The target is the regulatory protein Spx from Alphaproteobacteria: MITVYGLKNCDTCRKAMKWLDEQGLRHQFIDVRKDGVEEADITRWIDAVGWETLLNKRGTTWRGLGDAVKESTNESTAAALMAAHPALIKRPVFEMNGRVVVGFRDEQRRLLEDG

The starting nanobody, numbered sequentially along its chain: QVQLQESGGGLVQAGGSLRLSCAASGSIFRSNDMGWYRQAPGKEREFVAGIDDIGFPVYADSVKGRFTISRDNAKNTVYLQMNSLKPEDTAVYYCAVGEDWGQDDDSRLPEFVKYWGQGTQVTVSS

Folding the sequences together gives this model.
């Protein structure tokens, strides 16, 4: 069972769900905005992949933060920041058998296939 | 060292069709999202369509249902089929290389594009 965290209107998330169906991989989807995501969930992902890997800096949410907030973002503060601003979390996030995979490029697809 | 070869622009009457082509080097083509932006006079460059390494397309809302992006892996070429063209589609169209355009609208900002083509003019007369 693979749990997919993301946004319903995210094209990469839709592409990932379709691909998982095509591969016959059992999965469920959690919308981080509609269904919510807790700081504990984000902390678990940070512990697995690192906060810098999980952080989405490419959007207007990150660019709109004040410089003090950006400069103070680190391993101990990132989870709370992402919980307050879910758009800061890269998507999709996959959780399976105690493993966490972030993103949906060739490397991540290979990891998902290996289980 | 990155080379993007655009073709297919031109003048067309409203309601007409054009097909744009963009060829890239094989390593760039296989490793990236490929797509198109456009810039009308006096406006900012805006995302039109993109396609990722496994063929999943994304489109700007303004072109959904009218434009179709596709890729030919054997020719390292991406195509943009533009149907039902409107005068508002008049712009210079740029082939672009990027990544993760499916994330959200912000990932499609021009500042995140890795490489640009030189542009091809599309003019739609009323």
């Amino acid at each position: 069972m693979i749990t997919v965290y993301g946004l319903k209107n995210c094209d990469t998330c839709r592409k990932a769900m379709k691909w998982l169906d095509e591969q016959g991989l059992r999965h469920q989807f959690i919308d981080v905005r509609k269904d919510g995501v807790e700081e504990a969930d984000i902390t678990r992902w940070i512990d697995a992949v690192g906060w810098e890997t999980l952080l989405n800096k490419r959007g207007t949410t990150w660019r709109g933060l004040g410089d003090a907030v950006k400069e103070s973002t680190n391993e101990s503060t990132a989870a709370a920041l992402m919980a307050a601003h879910p758009a800061l979390i890269k998507r999709p996030v996959f959780e399976m058998n105690g493993r966490v995979v972030v993103g949906f490029r060739d490397e991540q697809r290979r990891l998902l296939e290996d289980g | 060292q990155v080379q993007l070869q655009e073709s297919g622009g031109g003048l067309v009457q409203a309601g007409g069709s054009l097909r744009l082509s963009c060829a890239a080097s094989g390593s760039i083509f296989r490793s990236n999202d490929m797509g198109w932006y456009r810039q009308a006079p006096g406006k900012e460059r805006e995302f039109v369509a993109g396609i990722d390494d496994i063929g999943f397309p994304v489109y700007a809302d303004s072109v959904k249902g009218r434009f179709t992006i596709s890729r030919d892996n054997a020719k390292n070429t991406v195509y943009l089929q533009m149907n039902s063209l409107k005068p508002e589609d008049t712009a210079v169209y740029y082939c672009a290389v990027g990544e993760d355009w499916g994330q959200d609208d912000d990932s499609r900002l021009p500042e995140f594009v890795k490489y640009w083509g030189q542009g091809t003019q599309v003019t739609v007369s009323s």

All structures and binding outcomes here are computed predictions, with no experiments behind them.

## Variant 1: position 58

The first substitution is V to I at position 58, in the binder's CDR2. The starting design has no reliable pose, so the valine has no assignable contacts. Predicted affinity rises, and this variant becomes the parent sequence for the next round. I58 rests against the target's D11, which its extra carbon may help it reach.

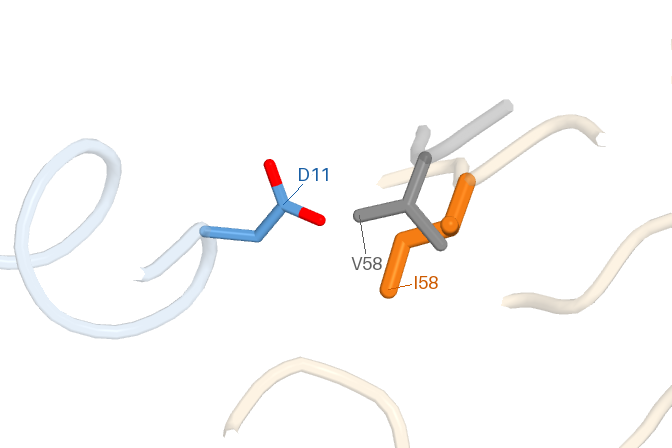
V to I at position 58 near the target's D11, with the old side chain gray, the new one orange and target residues blue. Here and below, any dashes link polar atoms that lie close in one sampled model; some don't hold up in repeat predictions, and the text doesn't count them.

## Variant 2: positions 56 and 114

Next come F to W at position 56 in CDR2 and K to D at position 114 in CDR3. F56 lies against the target's K15, while K114 makes no lasting contact. The modelled interface improves, and both are kept. W56 spans K15 and K18, and D114 forms a salt bridge with the target's R58. A broader ring suits long lysine side chains and an acid suits arginine, so either could be responsible.

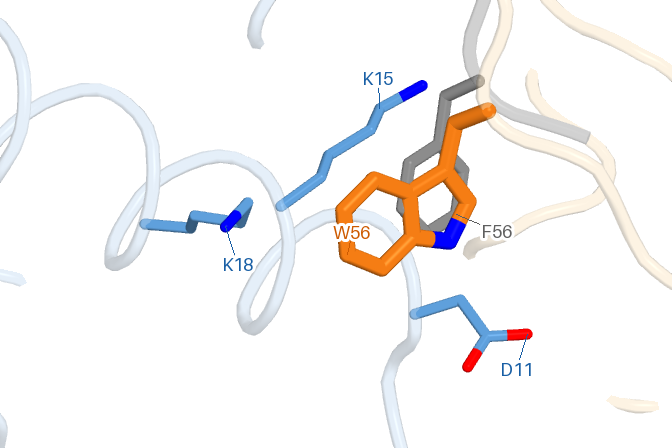
F to W at position 56, with the target's D11, K15 and K18.

## Variant 3: positions 53 and 100

This variant combines D to N at position 53 with D to S at position 100. D53, in CDR2, forms salt bridges with the target's R105 and R109, while D100, in CDR3, only grazes R105. Predicted binding is far weaker, and the parent stands. No reliable pose remains. Neutralizing an acid held by two arginines is the likelier cause, though the substitutions are not separated here.

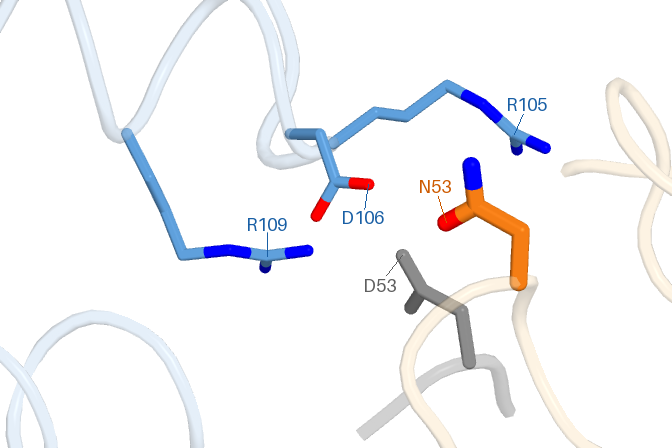
D to N at position 53, with the target's R105, D106 and R109.

## Variant 4: position 52

D to Y at position 52 replaces a CDR2 residue that forms a salt bridge with the target's K15. The variant is predicted to bind more weakly and is dropped. Y52 hydrogen-bonds to the target's T12, including its backbone, and leans on T12 and K15, but the binder's I58 loses touch with D11. The new contacts apparently cannot repay those losses.

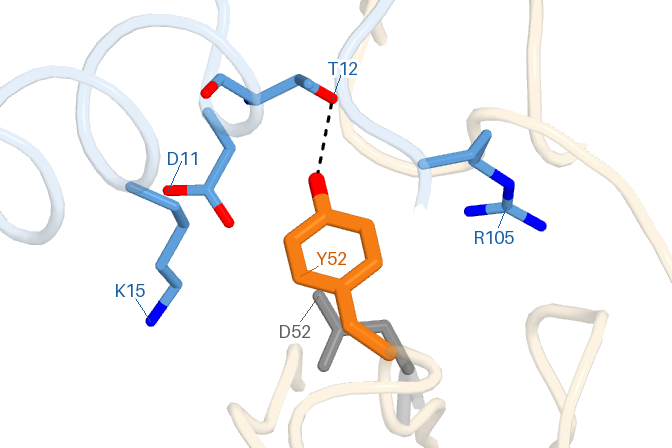
D to Y at position 52, with the target's D11, T12, K15 and R105.

## Variant 5: position 102

G to V at position 102 alters a CDR3 residue whose backbone hydrogen-bonds to the backbone of the target's D11 and T12. Predicted affinity falls sharply, so glycine stays. The model no longer settles on a pose. Such a close approach probably leaves no room for a branched side chain, or needs a conformation that favors glycine.

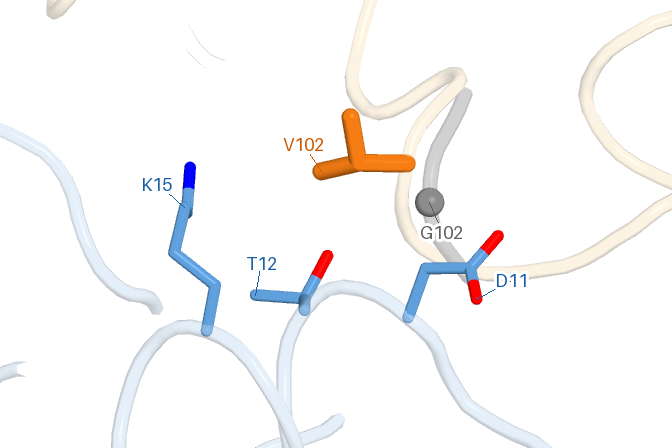
G to V at position 102, with the target's D11, T12 and K15.

## Variant 6: positions 100 and 108

Here D to S at position 100 accompanies R to K at position 108, both in CDR3. D100 brushes the target's R105, and R108 brushes D11. The modelled interface deteriorates, and neither is kept. S100 still grazes R105, while K108 has no steady partner; such faint contacts explain little. The pose survives with S100, however, which points to position 53 as the main problem in variant 3.

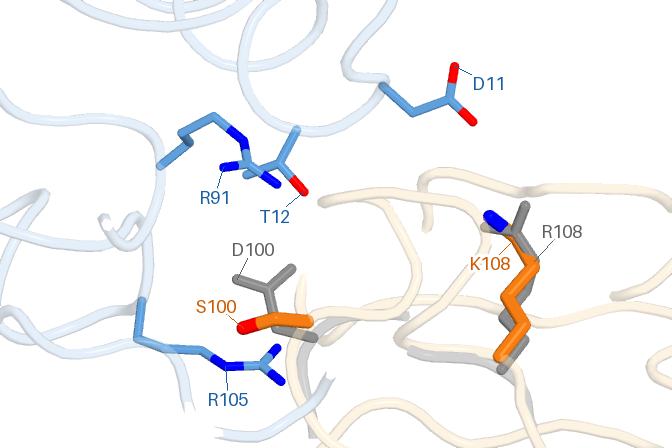
D to S at position 100 and R to K at position 108, with the target's D11, T12, R91 and R105.

## Variant 7: position 99

E to D at position 99 shortens a CDR3 acid that lies against the target's R58 and forms a salt bridge with it. This is predicted to boost binding, and D99 joins the parent sequence. It retains both interactions and adds a hydrogen bond from its backbone to the target's R105. The shorter side chain may draw the loop closer.

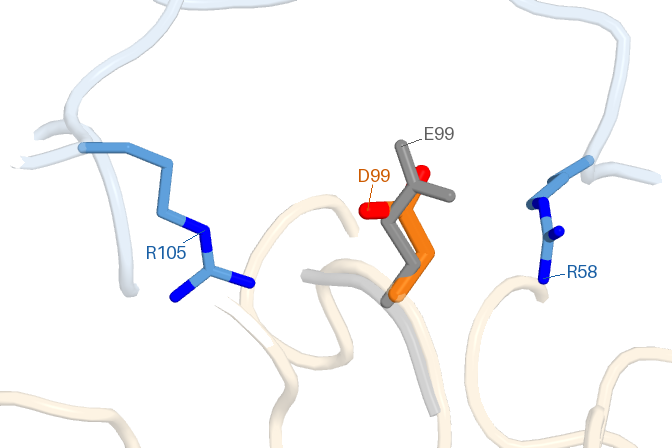
E to D at position 99, with the target's R58 and R105.

## Variant 8: positions 52 and 99

D to K at position 52 is paired with D to N at position 99. D52 pairs with the target's K15, and D99 engages R58 and R105. Predicted binding is much weaker, leaving the parent unchanged. The variant has no dependable pose. It puts a positive charge beside a lysine and removes an arginine's acidic partner, and either could be costly.

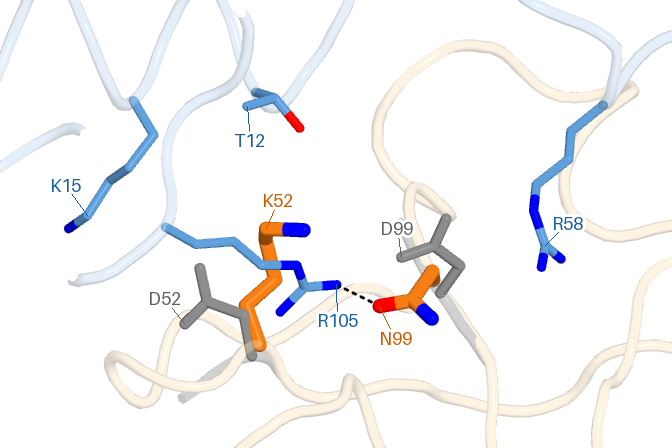
D to K at position 52 and D to N at position 99, with the target's T12, K15, R58 and R105.

## Variant 9: position 107

S to Y at position 107 enlarges a CDR3 residue that just skims the target's R58. Predicted affinity falls, and serine is retained. Y107 hydrogen-bonds to the target's N56 and sits against N56 and R58. Elsewhere, the binder's Q103 gains hydrogen bonds to T12 and R91, D99 abandons R58 for a salt bridge with R105, and D53 loses its own bridge to R105. The ring seems to shift the interface at a net cost.

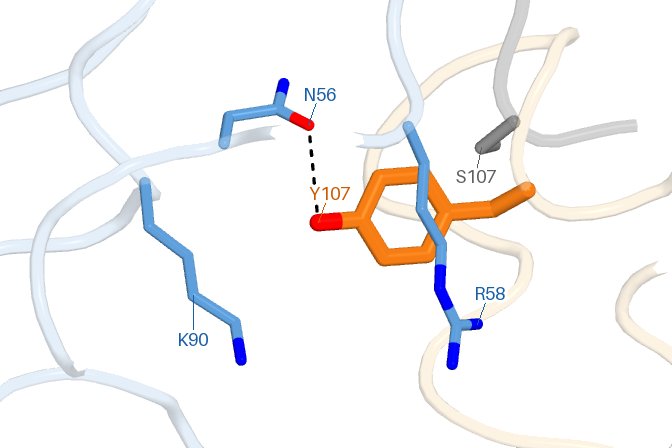
S to Y at position 107, with the target's N56, R58 and K90.

## Variant 10: positions 102 and 103

This variant makes G to D at position 102 and Q to E at position 103. G102 bonds to the target's backbone at D11 and T12, while Q103 rests on R91 and hydrogen-bonds with it. The pair is predicted to diminish binding greatly and is discarded. No credible pose emerges. Losing glycine may be enough, as in variant 5, and D102 could also repel D11. The effect of E103 alone is unknown.

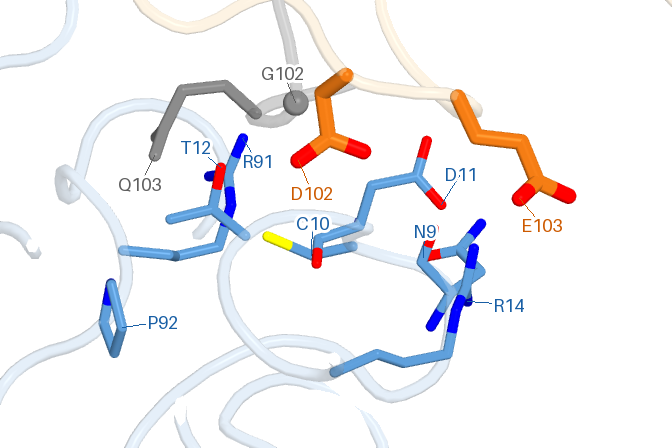
G to D at position 102 and Q to E at position 103, laid onto the parent's pose beside the target's C10, D11, T12 and R91.

## Variant 11: positions 52 and 53

D to H at position 52 comes with D to M at position 53. D52 pairs with the target's K15, and D53 with R105 and R109, although it also sits near the like-charged D106 of the target. The modelled interface deteriorates severely, so both aspartates stay. With no reliable pose left, the lost salt bridges appear to outweigh any relief from repulsion.

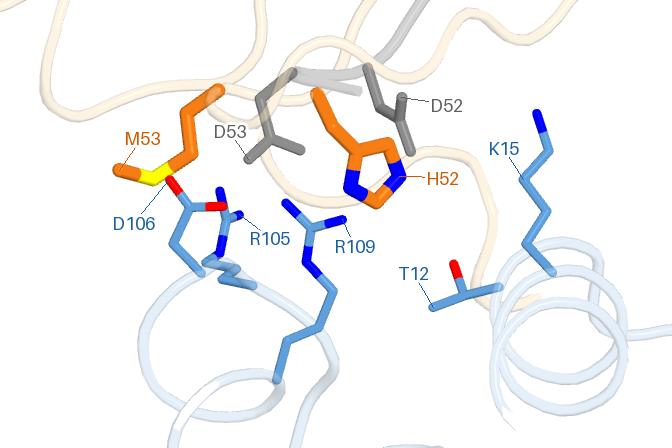
D to H at position 52 and D to M at position 53, with the target's K15, R105, D106 and R109.

## Variant 12: position 102

G to V at position 102 returns, now in a parent carrying D99. The glycine still makes its backbone bonds to the target's D11 and T12. The variant is predicted to bind far more weakly and is set aside. The pose is lost again, suggesting that the preference for glycine holds with either acid at position 99.

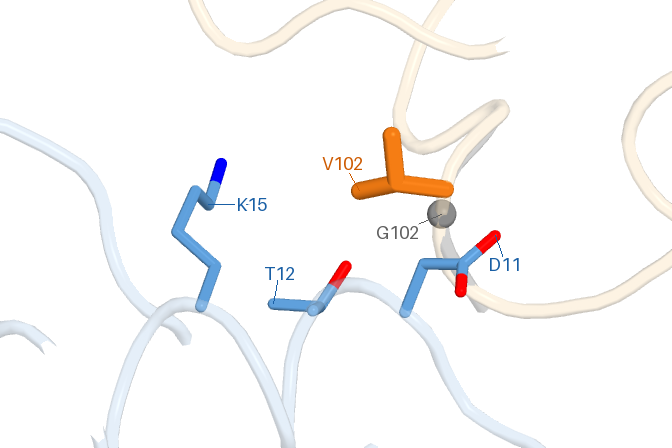
G to V at position 102, with the target's D11, T12 and K15.

## Variant 13: position 104

D to G at position 104 removes a CDR3 side chain that forms a salt bridge with the target's R91. Predicted binding is stronger, and G104 is carried forward. It makes no steady contact, so its own interactions do not explain the gain. Added flexibility, or less crowding of charge in this acidic loop, might help its neighbors settle.

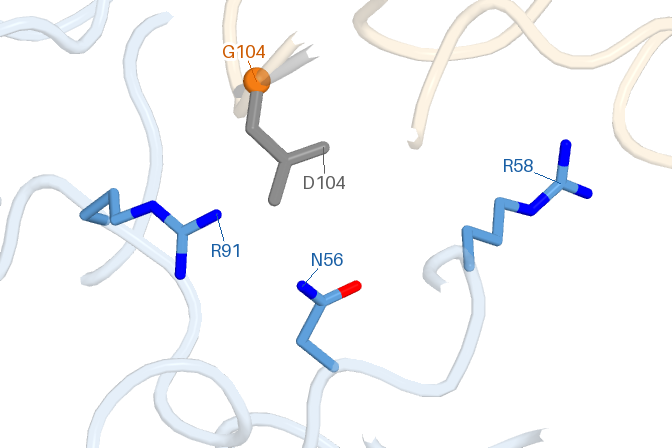
D to G at position 104, with the target's N56, R58 and R91.

## Variant 14: position 100

D to H at position 100 changes a residue that, in the current parent, nestles against the target's T12 and hydrogen-bonds to it. Predicted affinity drops steeply, and D100 remains. H100 only brushes the target's R58 and R105, and the binder's D99 loses its backbone bond to R105. The ring probably fits poorly, and, like serine earlier, it gives up a negative charge near arginine.

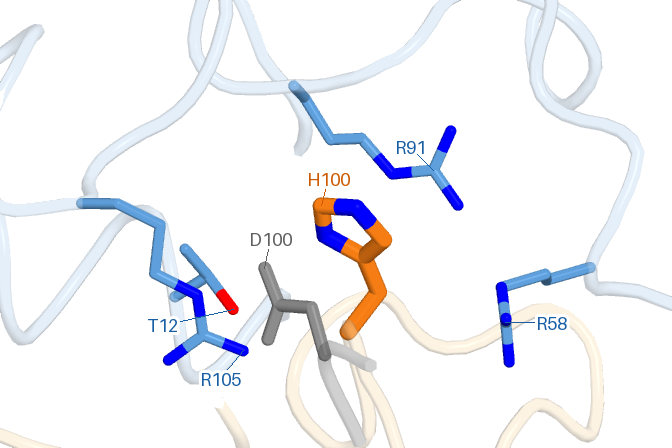
D to H at position 100, with the target's T12, R58, R91 and R105.

## Variant 15: position 33

D to W at position 33 replaces a CDR1 acid that forms a salt bridge with the target's R105. This is predicted to diminish binding and is not adopted. W33 hardly reaches the target's K15. The binder's I54 gains contact with K15 and W56 with R14, but D53 also loses its bridge to R105. Stripping that arginine of these acidic partners likely costs more than the packing returns.

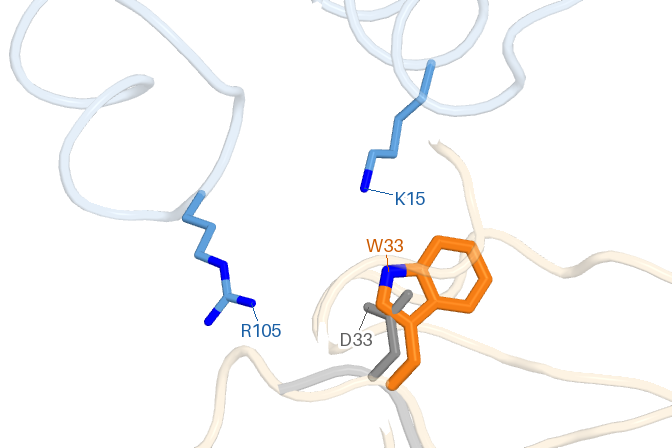
D to W at position 33, with the target's K15 and R105.

## What Spx wants from a binder

The best design is variant 13, which carries I58, W56, D114, D99 and G104. It has a confidently modelled interface and is predicted to bind far more tightly than the start.

Its sequence is: QVQLQESGGGLVQAGGSLRLSCAASGSIFRSNDMGWYRQAPGKEREFVAGIDDIGWPIYADSVKGRFTISRDNAKNTVYLQMNSLKPEDTAVYYCAVGDDWGQGDDSRLPEFVDYWGQGTQVTVSS

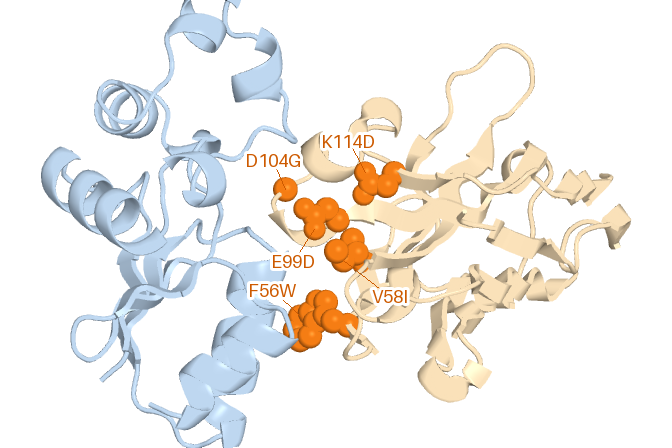
The final complex, with the target pale blue, the binder pale orange and side chains that differ from the start as orange spheres.

The predictions favor acids facing this largely basic surface. The binder's D33 and D53 share the target's R105, D53 also holds R109, D52 pairs with K15, and D114 with R58. The binder's E111 and R108 add salt bridges to R63 and D11, respectively. In CDR2, larger hydrophobic side chains fit at two sites: W56 on the target's K15 and K18, and I58 on D11.

In CDR3, the models favor glycine at 102 for the backbone approach to D11 and T12, and aspartates at 99, against R58 and R105, and at 100, against T12. The binder's Q103 holds R91, while its D106 and F112 cover the target's stretch from R58 to T60, though none of these three is varied alone.

The predictions argue against replacing the acids at 33, 52, 53 and 100, adding a side chain at 102, or placing bulky rings at 33, 52 or 107, where new contacts come at the expense of existing ones. Not every salt bridge is worth keeping, though: at position 104, glycine is favored over an aspartate that makes one.